# Mutating an antibody Fv against PqqD

The target was coenzyme PQQ synthesis protein D (PqqD) from Acidaminococcus, and the binder was an antibody Fv with a heavy and a light chain.

Target sequence: MKKEKENYLDRIPCHTSGYRWTRDEGGLVTIHVVHRGFFARLAQDFFNRPSVSHIDLDAFGSALWLSMDGKKNVGDLAQMMESRFGKQVYPLYERLIVFLQMLVQQQFITWKKI

Starting design: VH: DVQLQESGPGLVKPSQSLSLTCSVTGYSLDFTIKYNWIRQFPGNKLEWMGYIFFFGDARYNPSLKNRVSITRDTSKNQFFLKLNSVTAEDTARYYCTRKFFDPTYWGQGTLVTVSA VL: DIVMTQSQKFMSTSVGDRVSITCKASQNIDDVLAWYQQKPGQSPKLLIYSASERHTGVPDRFTGSGSGTDFTLTINNMKSEDLADYFCQQTFSTPYTFGAGTKLELK

The predicted pose of the binder on its target:
Amino acid sequence: MKKEKENYLDRIPCHTSGYRWTRDEGGLVTIHVVHRGFFARLAQDFFNRPSVSHIDLDAFGSALWLSMDGKKNVGDLAQMMESRFGKQVYPLYERLIVFLQMLVQQQFITWKKI
Amino acid sequence: DVQLQESGPGLVKPSQSLSLTCSVTGYSLDFTIKYNWIRQFPGNKLEWMGYIFFFGDARYNPSLKNRVSITRDTSKNQFFLKLNSVTAEDTARYYCTRKFFDPTYWGQGTLVTVSA
Amino acid sequence: DIVMTQSQKFMSTSVGDRVSITCKASQNIDDVLAWYQQKPGQSPKLLIYSASERHTGVPDRFTGSGSGTDFTLTINNMKSEDLADYFCQQTFSTPYTFGAGTKLELK
Repeated sequence: MKKEKENYLDRIPCHTSGYRWTRDEGGLVTIHVVHRGFFARLAQDFFNRPSVSHIDLDAFGSALWLSMDGKKNVGDLAQMMESRFGKQVYPLYERLIVFLQMLVQQQFITWKKI
Repeated sequence: DVQLQESGPGLVKPSQSLSLTCSVTGYSLDFTIKYNWIRQFPGNKLEWMGYIFFFGDARYNPSLKNRVSITRDTSKNQFFLKLNSVTAEDTARYYCTRKFFDPTYWGQGTLVTVSA
Repeated sequence: DIVMTQSQKFMSTSVGDRVSITCKASQNIDDVLAWYQQKPGQSPKLLIYSASERHTGVPDRFTGSGSGTDFTLTINNMKSEDLADYFCQQTFSTPYTFGAGTKLELK
């Protein structure tokens, strides 16, 4: 548990290039997903017309997303989240790791190579 | 898997507040999950009332003119709808829904009648 | 507010037919459009999300198409259990809005 947390905390998340995102007037982020790849190529003529799914983030997810500058590691992001939201963000590391793993799985972020 | 169940009084008097509970099974740590309240009037018209993210941010339909509030109790995994100053026009079947990414799961709905 | 228009309130059809239900948005909503099926006494059931993505367990005779403002739900090889109300919904921007519905009936 302790060792895996520390290894994960050193990773630097980066927004995957090509994904659009927007903010609403309240500062909440929406990530726009453009469907690409093998499956889109096998479908009808509409493979050349990207399909967009919207992923809305709450205030915590939005703050996290906006703070990913390609320089802050996961530990830096955790510190920022705790400083900004206090106890409201707890259990912080569990939530953060699950969220980041989901973003990686969906290809919204990648890990910076050293 | 996720299940949603609405509960609350089936009859509410005009000018009072309507209060409903959505009980959710399954725990979520995700920053993207939204819980919506949606109502369906006699005649089948559907109206989105608002949503709350699991961790607290809410958005409301302006057509409800600040009569609506959505809150949560994370210790009980419950979400609440309050609609103030009800009239007969608020008679509807009220649903709670859970959206994770694009898929949306609906409760069974609960009928609320506003009558003297 | 984005108005979702389903121009056909009722559609008469027969088992085995191909049926197309349309939905038009008053402004661009990209592909952020869902289709719901509702039978009497039941809650709405998600069929299609992101305009063309079939929800888990939905038969492949249901297909969604379109983007921008014009969207279509197509039912191939219509079955008797497909007789229902069909609603489109946009979740592109709040307030989220539904179409008025299209009711499929037997001829």

Every structure and binding outcome here was computed, and none was measured. Residues are numbered sequentially along each chain, not by an antibody numbering scheme. Binder residues are labelled heavy or light, and all others belong to the target.

The starting design straddled the target strand running from V52 to L57. Heavy F53 lay along D56, L57 and D58, heavy K34 formed a salt bridge with D56, and light V32 and light F92 met H54. Beside the strand, heavy L29, F31 and F55 reached the helix bearing R95. Each mutant was compared with the incumbent, the best design up to that point.

## Light E to S at position 53

Light E53, in CDR-L2, had no steady contact with the target. The serine variant was predicted to keep its affinity, and the incumbent stayed. The serine hydrogen-bonded to target S51, while heavy F101 lost touch with Q106, so the gain and loss may have cancelled.

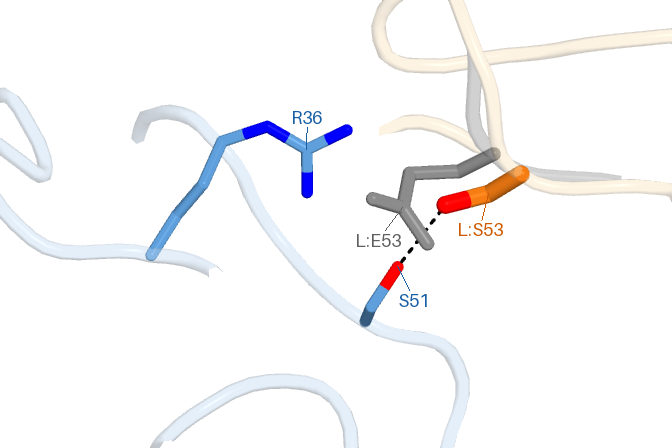
Light E to S at position 53 near target R36 and S51, with the old side chain gray, the new one orange and target residues blue. These views use one predicted model apiece and draw its polar contacts as dashes; the text counts only contacts that most of the models share.

## Heavy F to D at position 55

Heavy F55, in CDR-H2, rested against F60 and R95. The aspartate mutant was classified as affinity-reducing in the prediction and was dropped. It could not be placed reliably on the target. A short, charged side chain probably could not replace the ring's nonpolar surface, even with an arginine nearby.

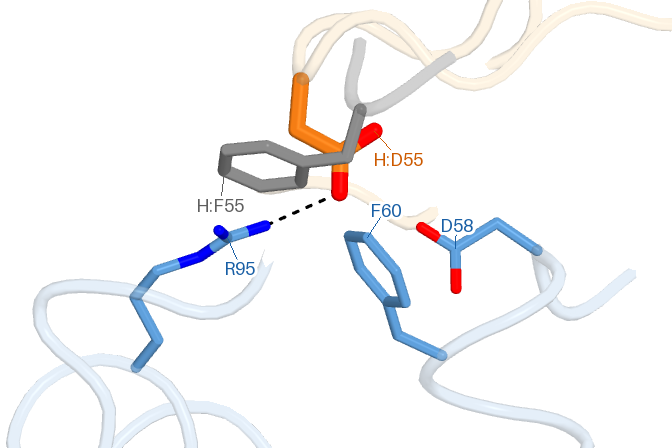
Heavy F to D at position 55, with target D58, F60 and R95.

## Heavy F to W at position 31

Heavy F31, in CDR-H1, touched D58, F60, G61, R95 and F99, and its backbone hydrogen-bonded to that of D58. With tryptophan, the modelled grip neither tightened nor loosened, so the incumbent stood. The larger ring kept those contacts and added L64 and L96, while light E53 picked up H35 and S51. Touching more of the target was evidently not enough.

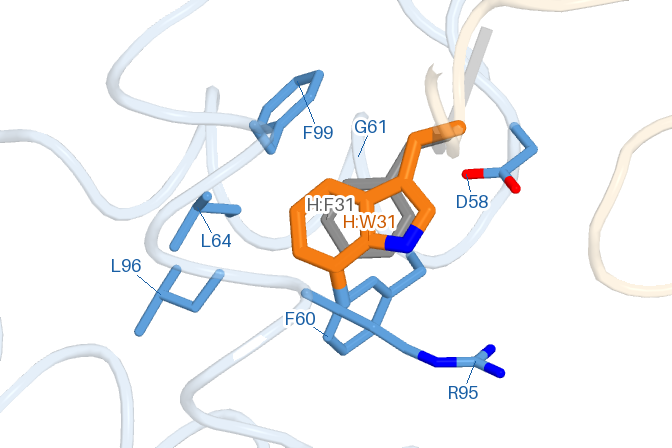
Heavy F to W at position 31, with target D58, F60, G61, L64, R95, L96 and F99.

## Heavy F to L at position 53

Heavy F53, in CDR-H2, covered D56, L57 and D58. The predicted effect of leucine was weaker binding, and it was not kept. No dependable pose emerged. Leucine is also hydrophobic, which suggests that this stretch of target needed the breadth or flatness of a ring.

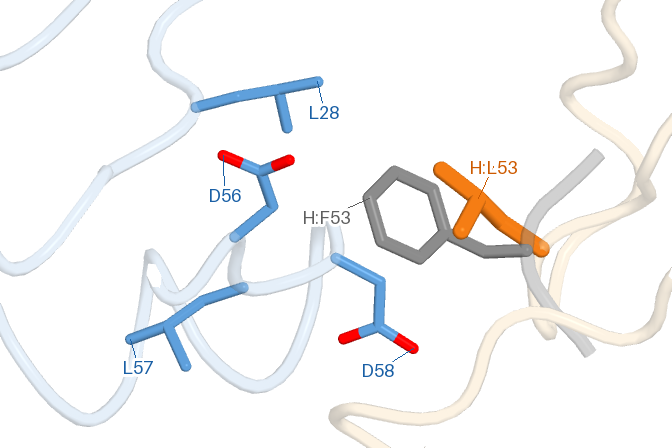
Heavy F to L at position 53, with target L28, D56, L57 and D58.

## Heavy F to I at position 31

Heavy F31 still sat between the D58 to G61 segment and the helix residues R95 and F99. Isoleucine was predicted to stabilize the complex, and this mutant became the incumbent.

The binder shifted on the target. Heavy I31 gave up the backbone bond to D58 and settled against V98, F99 and M102. Heavy F55 traded F60 for V98 and F99, heavy D57 came against D58, and heavy L29 left E94 and R95. A compact, branched side chain apparently let heavy positions 31 and 55 share the helix's hydrophobic face, an arrangement seen with neither phenylalanine nor tryptophan at 31.

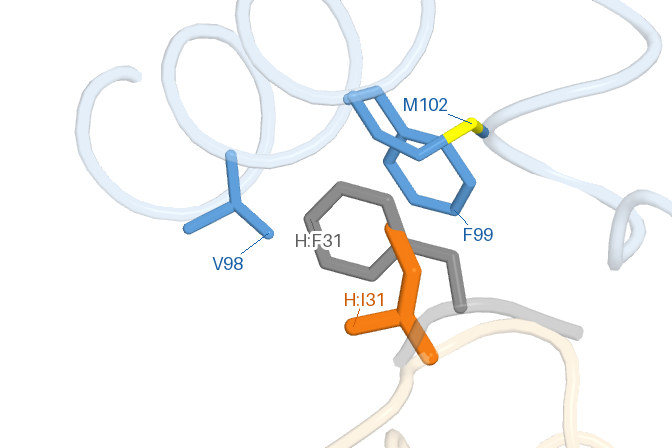
Heavy F to I at position 31, with target V98, F99 and M102 and the old binder laid onto the new pose.

## Heavy F to Y at position 55

Heavy F55 now leaned on R95, V98 and F99. Given tyrosine, the binder was expected to bind worse, and phenylalanine stayed. The tyrosine kept R95 but lost V98 and F99. Its hydroxyl probably suited that nonpolar patch poorly, in keeping with the earlier aspartate result.

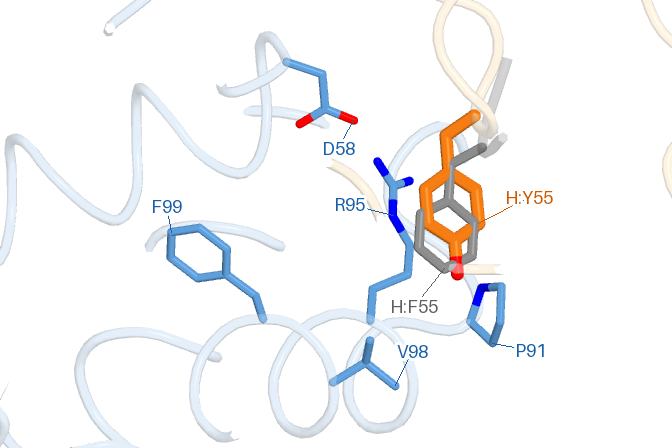
Heavy F to Y at position 55, with target D58, P91, R95, V98 and F99.

## Heavy R to K at position 59

Heavy R59, in CDR-H2, touched L28, though its original salt bridge with D24 was no longer present. The lysine variant lost predicted affinity and was set aside. Lysine made no lasting contact, and light E53 came away from P50. Since the charge was preserved, arginine's reach and flat end group may have been what mattered.

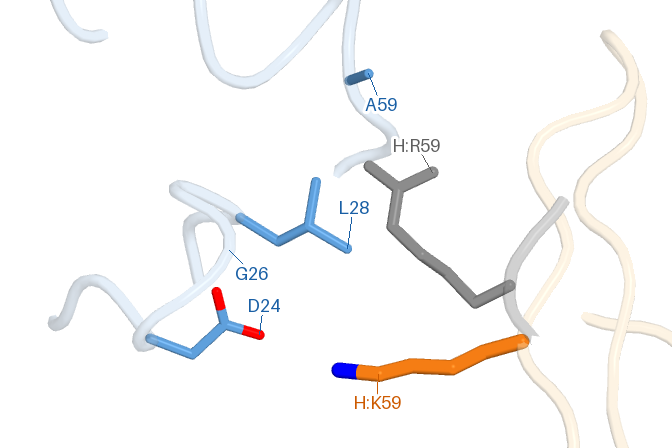
Heavy R to K at position 59, with target D24, G26, L28 and A59.

## Heavy D to G at position 102

Heavy D102, in CDR-H3, sat against H54 and hydrogen-bonded to both its side chain and its backbone. The prediction classified the glycine mutant as strongly affinity-reducing, and it was discarded. Its position on the target was uncertain. Removing the carboxylate presumably released an anchor on the strand, and glycine may also have loosened the loop.

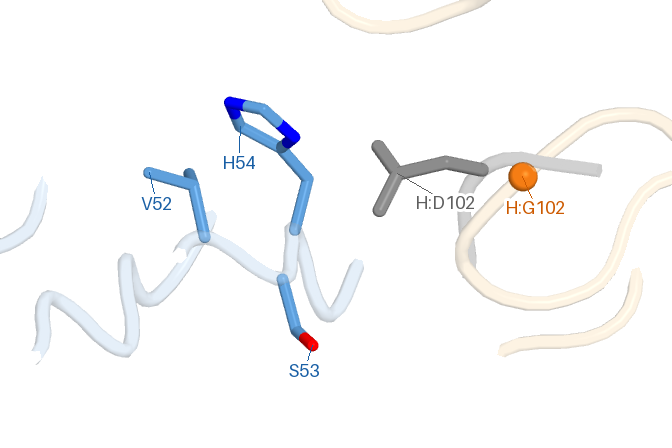
Heavy D to G at position 102, with target V52, S53 and H54 and the mutant laid onto the earlier design's pose.

## Heavy D to Q at position 102

The next mutation replaced the same partner of H54 with glutamine. The computed grip loosened sharply, and aspartate remained. Again there was no trustworthy pose. Glutamine can hydrogen-bond but is longer and neutral, so the site seemed to require aspartate's length, its charge or both.

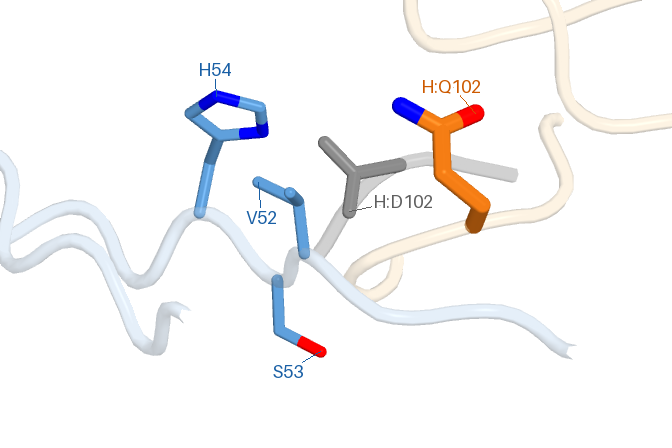
Heavy D to Q at position 102, with target V52, S53 and H54 and the mutant laid onto the earlier design's pose.

## Light I to V at position 29

Light I29, in CDR-L1, did not consistently reach the target. With valine, predicted binding became neither stronger nor weaker, and the incumbent held. Valine also stayed out of contact, while light S50 gained a hydrogen bond to the V52 backbone and light E53 lost P50. A small trim away from the interface probably mattered little.

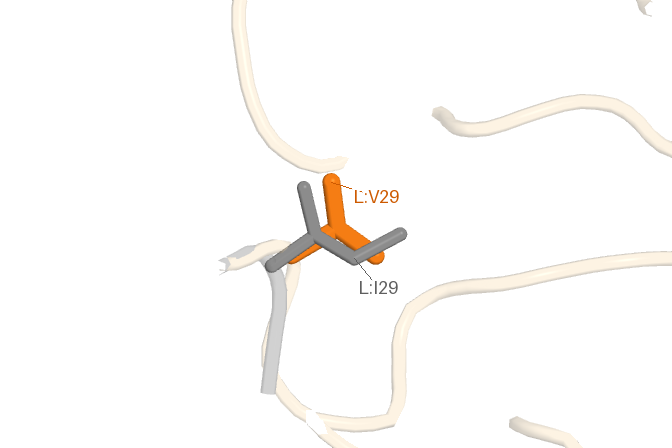
Light I to V at position 29, with no target residue close enough to draw.

## Heavy R to E at position 59

This mutation reversed the charge of heavy R59, which still rested on L28. It destabilized the modelled complex and was not carried forward. Like lysine, glutamate found no steady partner, and light E53 again lost P50. Similar results from opposite charges pointed to lost packing on L28 more than to electrostatics.

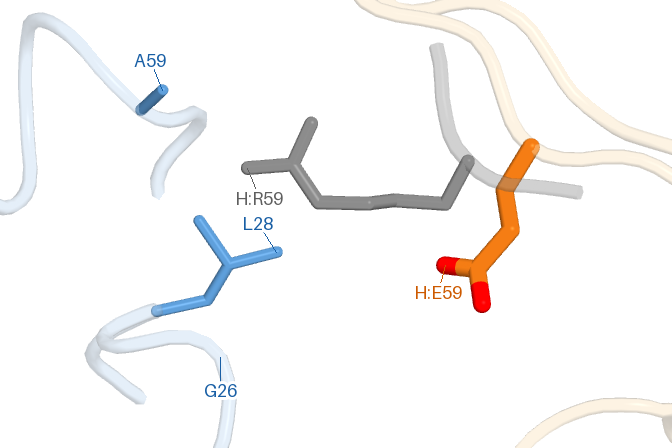
Heavy R to E at position 59, with target G26, L28 and A59.

## Heavy F to Q at position 101

Heavy F101, in CDR-H3, by now touched only I55. Given glutamine, the binder was expected to bind better, and this mutant became the incumbent. Glutamine also lay against I55, so the contacts did not explain the gain. One possibility is that a polar side chain suited a partly exposed site better than a large ring.

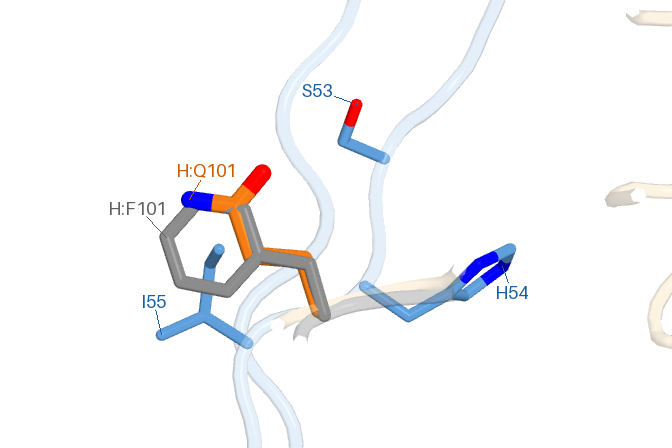
Heavy F to Q at position 101, with target S53, H54 and I55.

## Heavy F to G at position 53

Heavy F53 still spanned D56, L57 and D58. The glycine variant was predicted to lose a great deal of affinity and was rejected. It yielded no convincing placement. Together with the milder setback from leucine, this suggested that the design depended on the ring covering that stretch.

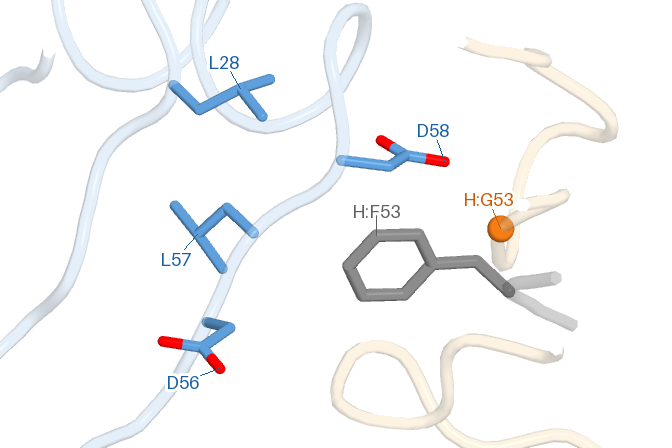
Heavy F to G at position 53, with target L28, D56, L57 and D58.

## Heavy D to S at position 57

Heavy D57, in CDR-H2, touched D58 and A59 and hydrogen-bonded to the A59 backbone. The serine mutant's predicted class was strongly affinity-reducing, so aspartate stayed. Serine only grazed those residues, and the hydrogen bond was gone. A carboxylate is a good acceptor for a backbone NH, and that bond probably outweighed any repulsion from D58.

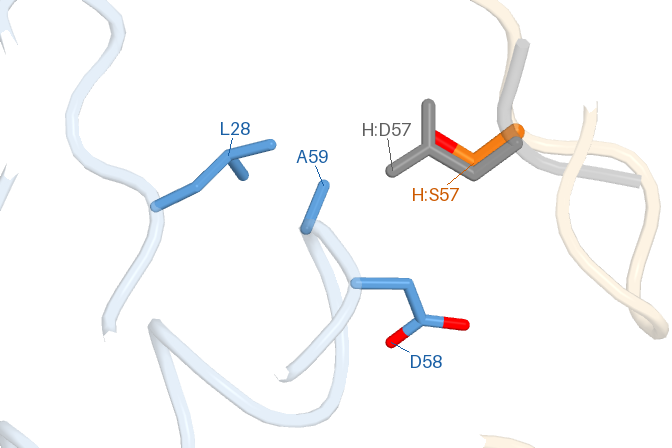
Heavy D to S at position 57, with target L28, D58 and A59.

## Light V to F at position 32

Light V32, in CDR-L1, touched only H54. With phenylalanine, the predicted grip tightened, and this mutant became the incumbent.

The ring kept H54 and extended to T30 and H32 on the neighbouring strand. Light Q27 hydrogen-bonded to E25, and light S93 settled against E25 and bonded to its backbone. In exchange, heavy R59 left L28 and heavy D102 lost its bond to the H54 backbone. The aromatic side chain likely covered a histidine-lined surface too wide for valine, helping the light chain engage the nearby loop.

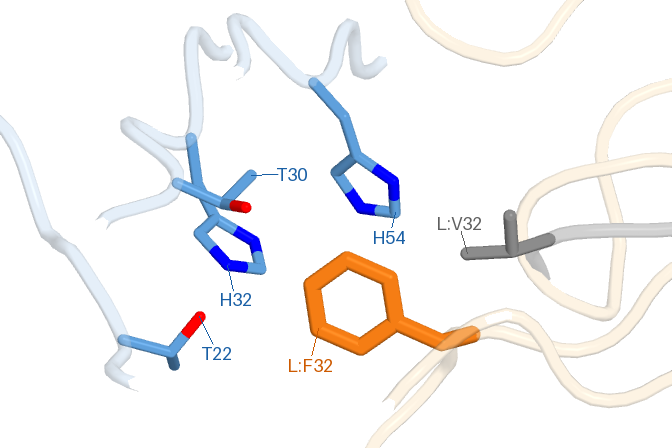
Light V to F at position 32, with target T22, T30, H32 and H54.

## Light R to Y at position 54

Light R54, in CDR-L2, had no regular partner on the target. Tyrosine left the stability of the modelled complex about unchanged and was not adopted. It made no steady contact either, which probably explains the indifference.

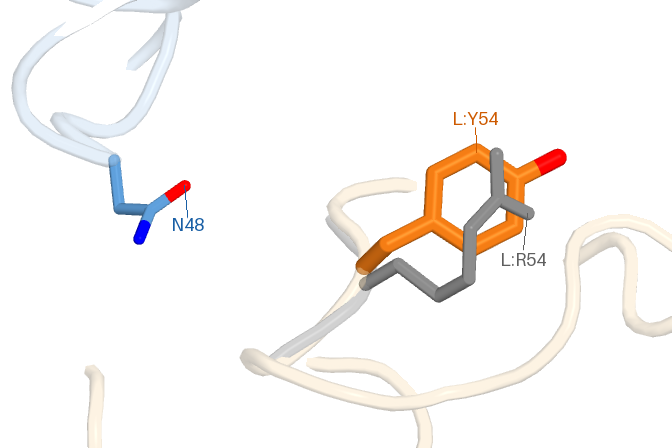
Light R to Y at position 54, with target N48.

## The resulting design

The best design carried heavy F to I at position 31, heavy F to Q at position 101 and light V to F at position 32. It was predicted to bind far better than the start, with a confidently modelled interface.

Final design: VH: DVQLQESGPGLVKPSQSLSLTCSVTGYSLDITIKYNWIRQFPGNKLEWMGYIFFFGDARYNPSLKNRVSITRDTSKNQFFLKLNSVTAEDTARYYCTRKFQDPTYWGQGTLVTVSA VL: DIVMTQSQKFMSTSVGDRVSITCKASQNIDDFLAWYQQKPGQSPKLLIYSASERHTGVPDRFTGSGSGTDFTLTINNMKSEDLADYFCQQTFSTPYTFGAGTKLELK

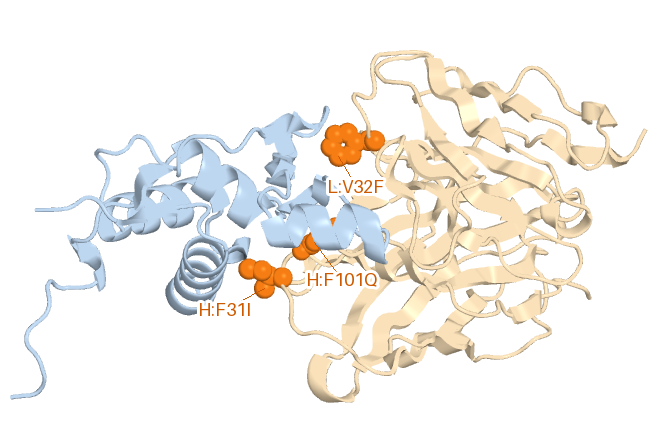
The whole final complex, with the target pale blue, the binder pale orange and side chains that differ from the start as orange spheres.

## What the target wanted from a binder

On the helix face of V98, F99 and M102, the predictions favored nonpolar side chains: a compact isoleucine at heavy 31 and phenylalanine at heavy 55. Across the strands they favored aromatic rings, with heavy F53 over D56 to D58 and light F32 over T30, H32 and H54. Beside I55, glutamine did better than phenylalanine at heavy 101.

The predictions also favored specific polar partners, notably heavy D57 at the A59 backbone. In the final model, heavy K34 and K99 formed salt bridges with D56, light D30 paired with R20, and light Q27 and S93 held E25, although these residues were never mutated. Heavy D102 and R59 outperformed their replacements when tested, but neither was among the final model's steady contacts, so their roles there were less certain.

The changes to avoid, by these predictions, were shrinking heavy F53, adding a hydroxyl or charge at heavy 55, and giving up an aspartate that bonded to the target's backbone. Extra bulk at heavy 31 and mutations at light 29, 53 and 54 brought no clear predicted benefit.